Fitting a nanobody to a DUF1844 protein

The site on this target, a DUF1844 domain-containing protein from an Acidobacteriota bacterium, posed a problem of mixed chemistry. Its helices and loops placed nonpolar side chains among acids and arginines, so a binder had to cover greasy surface without leaving charges stranded. All structures and outcomes here came from computation, not experiment.

Target sequence: MDTQDQNGISFASFVLSLATTTAVHFGDIPDPNTGKRGEPDLAAAGHIIELIAMLQEKTRGNLSSPEEKLLDDLLYELRLRFVQAQQGDRRIVEP

Starting nanobody: EVQLVESGGGVVQPGGSLRLSCVASRIGRPVLIMAWYRQTPGNQRDWLATIIGDEATHYADSVKGRFTVSRDNAKNTVYLQMNSLRPEDTALYYCRDLVNQYWGQGTLVTVSS

Numbering ran sequentially along each chain, not by an antibody scheme. Each step altered the nanobody and was compared with the working design, the best so far.

Step 1 changed Q to D at position 101, in CDR3, and the predicted interface became weaker. Q101 had hydrogen-bonded to target D28 and rested against target R81. The variant had no reliable pose, so repulsion from D28 was only a possible explanation.

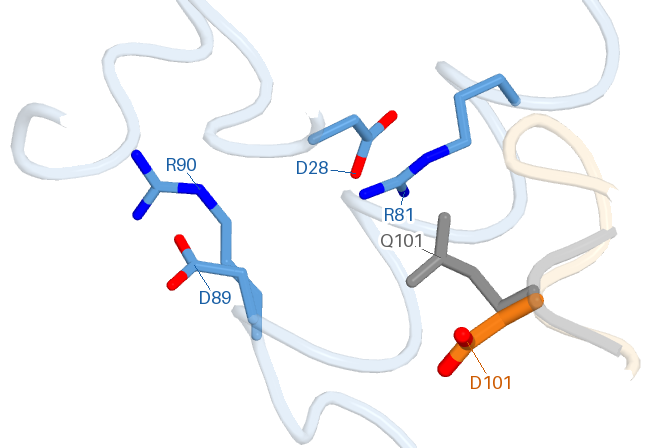
Q to D at position 101 near target D28 and R81, with the old side chain gray, the new one orange and target residues blue. In every panel, a dashed line is a polar contact in that particular model; the text goes by what most predictions agree on, which may be fewer bonds.

Step 2 changed H to N at position 58, in CDR2, and the model suggested essentially unchanged binding. Histidine had packed against target T20 and hydrogen-bonded to it, whereas asparagine only grazed it. That bond appeared dispensable, but H58 stayed.

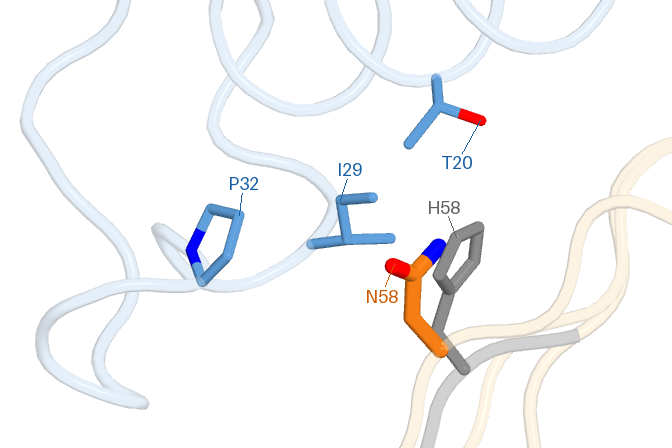
H to N at position 58 near target T20 and P32.

Step 3 changed R to T at position 29, in CDR1, which likely made a far looser binder. Arginine had formed salt bridges with target D72 and D73 and lain against target Y76. Threonine offered neither charge nor reach, but without a dependable pose the two losses could not be separated.

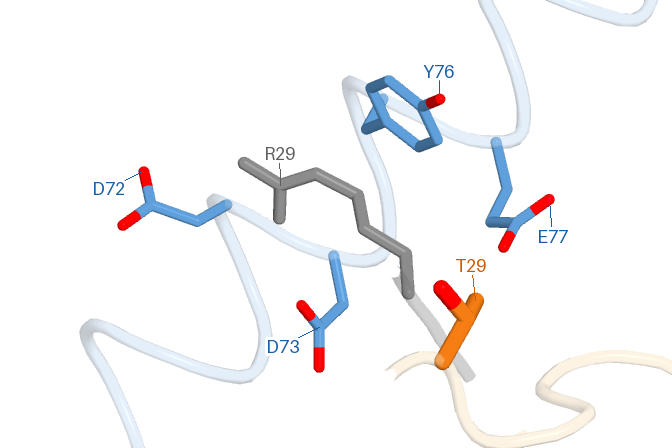
R to T at position 29 near target D72, D73 and Y76.

Step 4 changed N to R at position 100, in CDR3, and the predicted grip tightened. A hydrogen bond to target Q84 gave way to a salt bridge with target E77 and packing on target L80. Arginine's charged tip and long carbon stem plausibly suited an acid beside a leucine. R100 entered the working design.

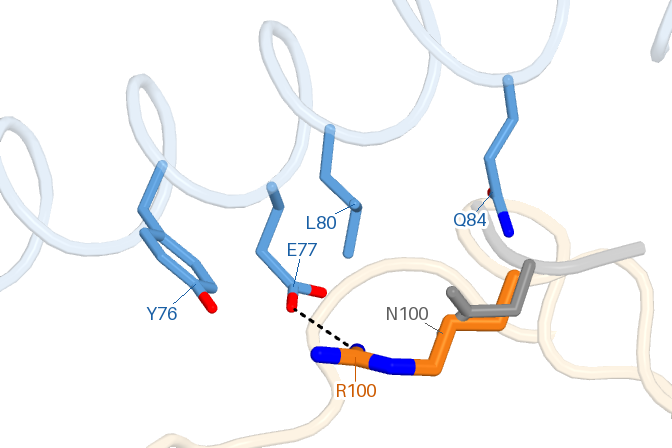
N to R at position 100 near target E77, L80 and Q84.

Step 5 combined V to H at position 99 with Q to E at position 101, and the computed interface weakened. H99 kept valine's contacts with target E77, L80 and R81 and added Q84, while E101 left R81 and merely brushed Q84. Binder I33 and L98 gained contacts, but R100 lost its salt bridge and packing, which may have outweighed them.

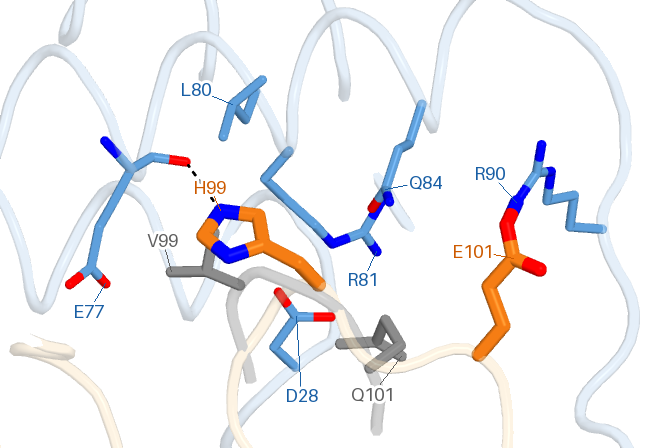
V to H at position 99 and Q to E at position 101 near target E77, R81 and Q84.

Step 6 paired E to H at position 55 with H to W at position 58, both in CDR2, and modeled binding loosened greatly. H55 gained packing on target L16, while W58 touched target T20 without the hydrogen bond. Binder P30 also left target D73. Tryptophan may have been too bulky, though neither substitution was tested alone.

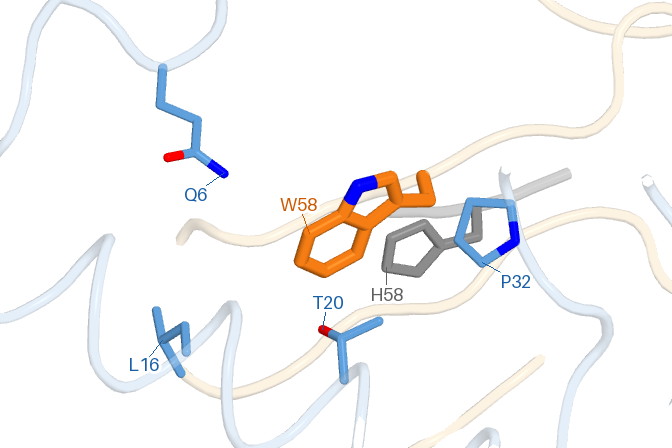
H to W at position 58 near target L16, T20 and P32.

Step 7 changed H to S at position 58, likely giving a looser binder. Serine made no lasting contact with the target. Since asparagine had been tolerated, the position seemed to need enough length to reach target T20.

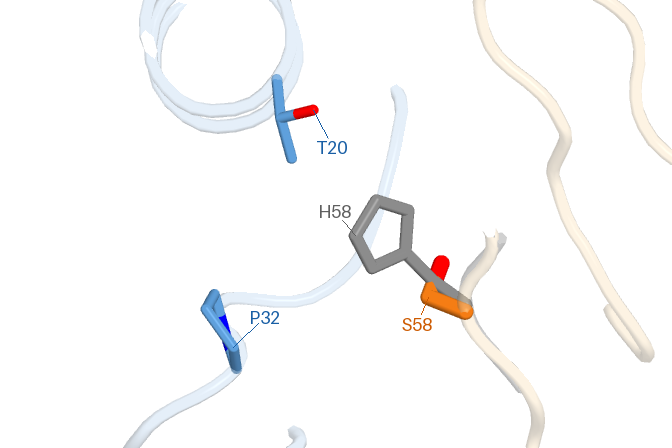
H to S at position 58 near target T20 and P32.

Step 8 changed R to N at position 26, in CDR1, and the predicted grip neither tightened nor loosened. R26 had paired with target E77 in the starting design but by now had no steady partner, and asparagine found none. Nearby, binder R29 lost target D72 and binder P30 lost target D73, at little apparent cost. R26 was retained.

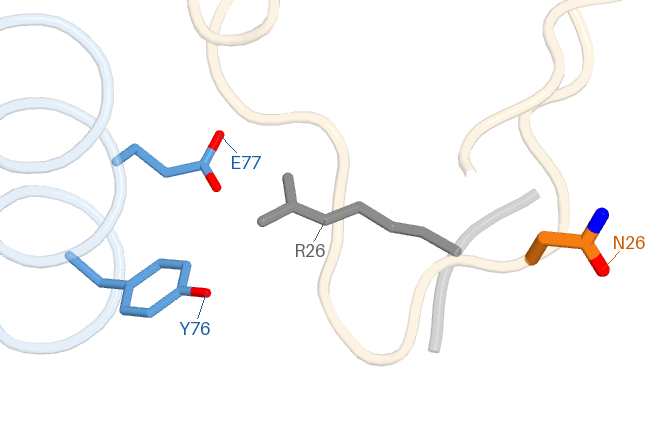
R to N at position 26 near target Y76 and E77.

Step 9 changed R to P at position 29, and the predicted interface became weaker. Proline still touched target Y76 but formed neither salt bridge, and a regained bond from binder Q101 to target D28 did not compensate. Lost charge, smaller size or a constrained backbone could each have mattered.

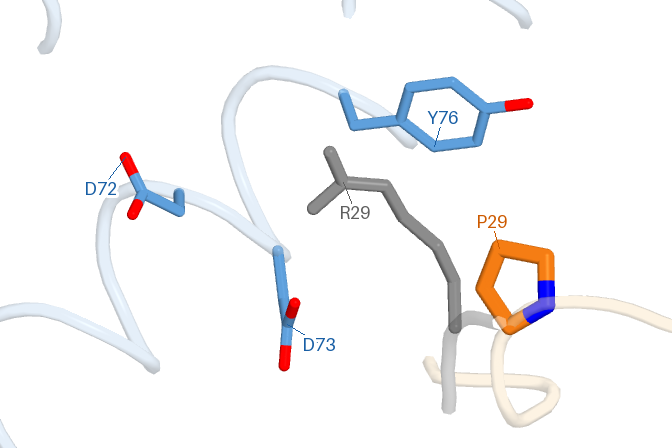
R to P at position 29 near target D72, D73 and Y76.

Step 10 combined I to F at position 33, in CDR1, with Q to D at position 101, and the model suggested tighter binding. Isoleucine had scarcely reached target L78, but phenylalanine packed against A19, A23, L74, E77 and L78, apparently filling a largely nonpolar pocket. D101 traded target R81 for a salt bridge with target R90, and the backbone hydrogen bond of binder L98 moved likewise. Both substitutions were carried forward. D101 alone had hurt the starting design, but the background now differed, so credit could not be divided.

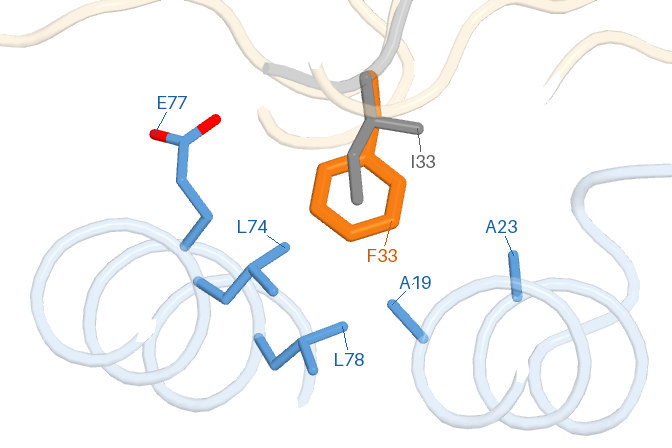
I to F at position 33 near target A19, A23, L74, E77 and L78.

Step 11 changed F to Y at position 33, which likely made a much looser binder. Tyrosine hydrogen-bonded to target D28 and kept A23 and L78, but lost A19, L74 and E77. Binder L98 also lost its bond to target R90. The added hydroxyl seemed to draw the ring out of its nonpolar seat.

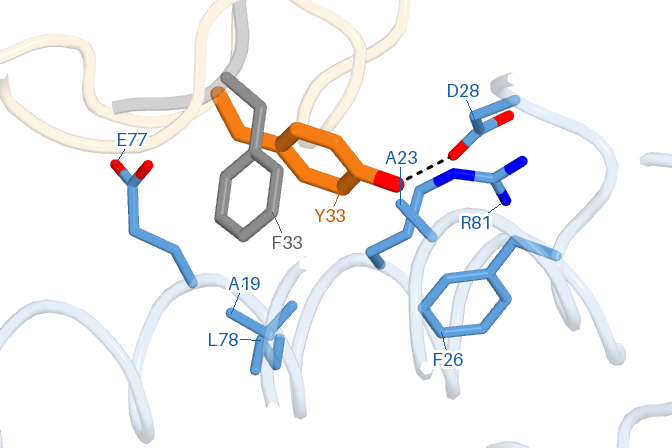
F to Y at position 33 near target A19, A23, D28 and L78.

Step 12 paired R to N at position 100 with D to F at position 101, and the predicted grip loosened sharply. N100 held no steady contact and F101 only skimmed the surface, so the salt bridges to target E77 and R90 both vanished, as did backbone bonds to those residues. Step 4 suggested that losing R100 explained part of the cost.

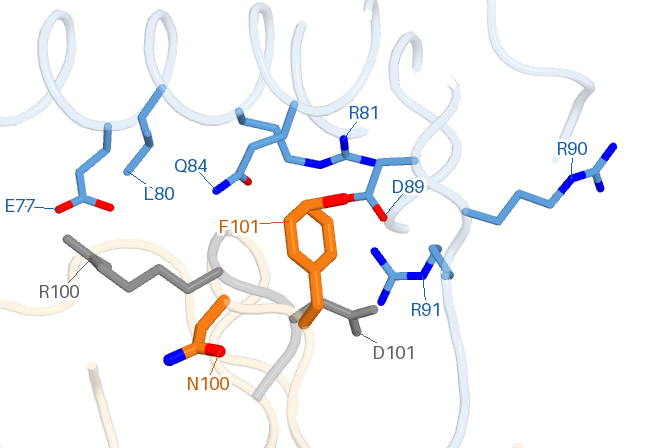
R to N at position 100 and D to F at position 101 near target E77 and R90.

Step 13 changed L to Y at position 32, in CDR1, and the computed interface became far weaker. Leucine had packed on target D73, L74 and E77. Tyrosine lost the E77 packing, though it reached target L70 and hydrogen-bonded to D73. Binder I52 and A56 lost target A19 and L16, suggesting that the larger ring displaced CDR2.

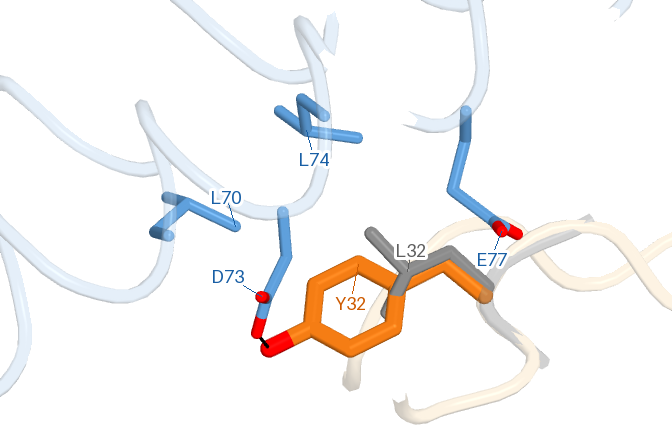
L to Y at position 32 near target L70, D73, L74 and E77.

Step 14 combined R to K at position 29 with L to Y at position 32, and modeled binding loosened greatly. K29 kept target Y76 but neither salt bridge, and Y32 now also lacked the backbone bond to target E77. Tyrosine alone had been very costly, so little could be concluded about lysine.

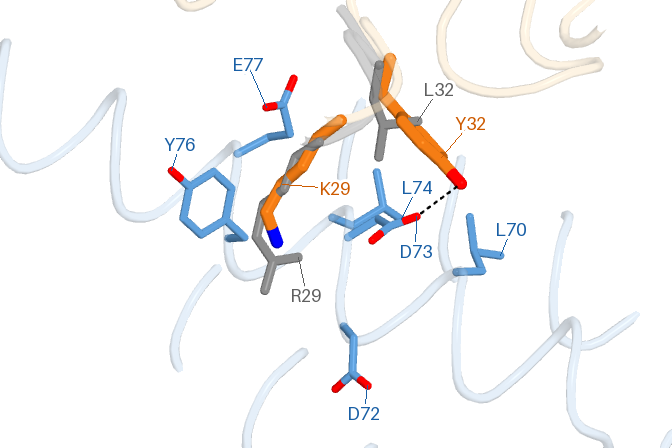
R to K at position 29 and L to Y at position 32 near target D73, Y76 and E77.

Step 15 changed D to K at position 101, likely leaving the binder neither tighter nor looser. Lysine exchanged target R90 for a salt bridge with target D28, though it sat near the like charge of target R81. Binder R100 also gained target E94. With partners of both signs available, the changes seemed to balance, and D101 stayed.

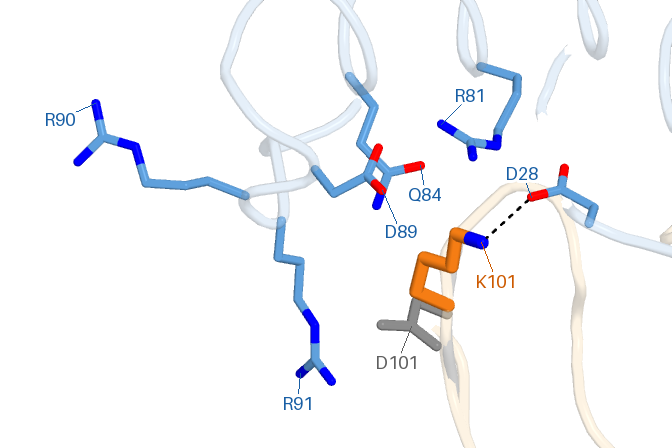
D to K at position 101 near target D28, R81 and R90.

Step 16 paired F to M at position 33 with E to G at position 55, and the predicted grip loosened markedly. Methionine retained only target A23 and L78, while glycine gave up the packing E55 now made on target L16. Hydrogen bonds to target T20 and R90 also disappeared. Either smaller side chain could have been responsible.

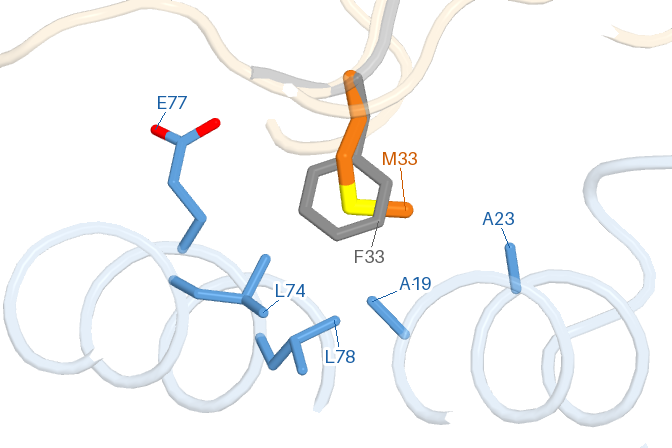
F to M at position 33 near target A19, A23, L74 and L78.

Step 17 changed T to V at position 50, in CDR2, and the predicted interface became stronger. Both residues packed on target I29, but valine put a methyl in place of a hydroxyl, presumably a better match for that nonpolar neighbor. Framework W47 gained contact with I29 too, although binder I52 lost target A19. V50 joined the working design.

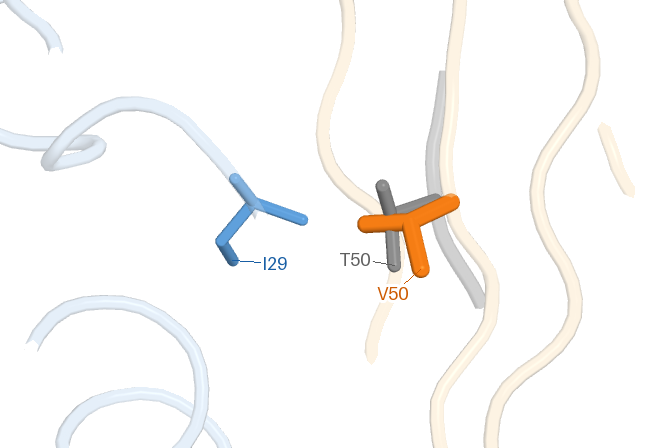
T to V at position 50 beside target I29.

Step 18 combined L to M at position 98 with R to K at position 100, and the model suggested much looser binding. K100 preserved the salt bridge to target E77, but M98 lay against target D28 and I29 without the backbone bond to target R90. Binder F33 lost target A19 and A23, and binder L32 lost its bond to E77, so the pair seemed to unsettle CDR1.

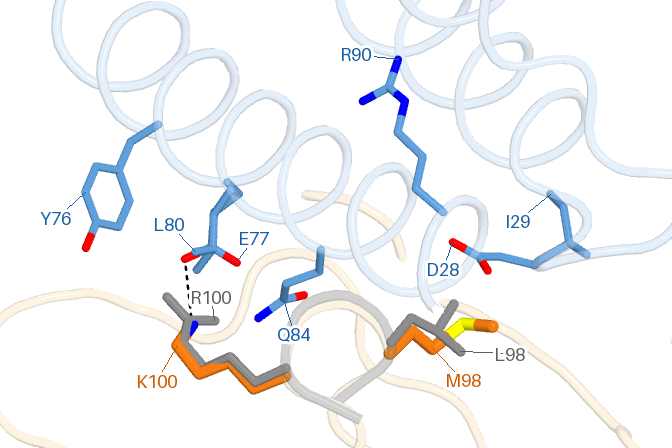
L to M at position 98 and R to K at position 100 near target D28, I29, E77 and R90.

Step 19 changed R to F at position 29, likely making the binder neither tighter nor looser. Phenylalanine surrendered the remaining salt bridge, to target D73, but kept target Y76, and binder P30 gained packing on target Y76 and E77. A large ring could apparently stand in for the charge, though R29 was kept.

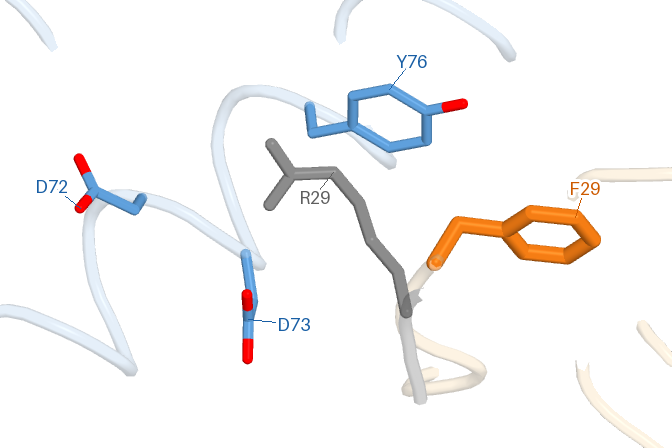
R to F at position 29 near target D72, D73 and Y76.

The best design overall came from step 17 and carried F33, V50, R100 and D101. It was predicted to bind far better than the starting nanobody.

Final nanobody: EVQLVESGGGVVQPGGSLRLSCVASRIGRPVLFMAWYRQTPGNQRDWLAVIIGDEATHYADSVKGRFTVSRDNAKNTVYLQMNSLRPEDTALYYCRDLVRDYWGQGTLVTVSS

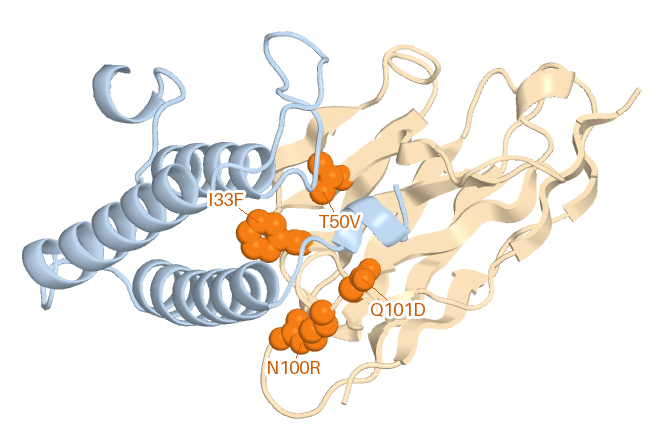
The final complex, with the target pale blue, the binder pale orange and side chains differing from the start as orange spheres.

The predictions favored a nonpolar core in the binder's interface: phenylalanine at position 33 among target A19, A23, L74 and L78, leucine at 32 against the helix bearing target E77, and valine at 50 against target I29. Around it, they favored arginine at 100 for target E77, a large residue such as arginine or phenylalanine at 29 over target Y76, and histidine or asparagine at 58 near target T20. Position 101 accepted aspartate or lysine once F33 and R100 were present.

They disfavored tyrosine at 32 or 33, threonine or proline at 29, and serine at 58. New hydrogen bonds did not appear to repay disturbed packing.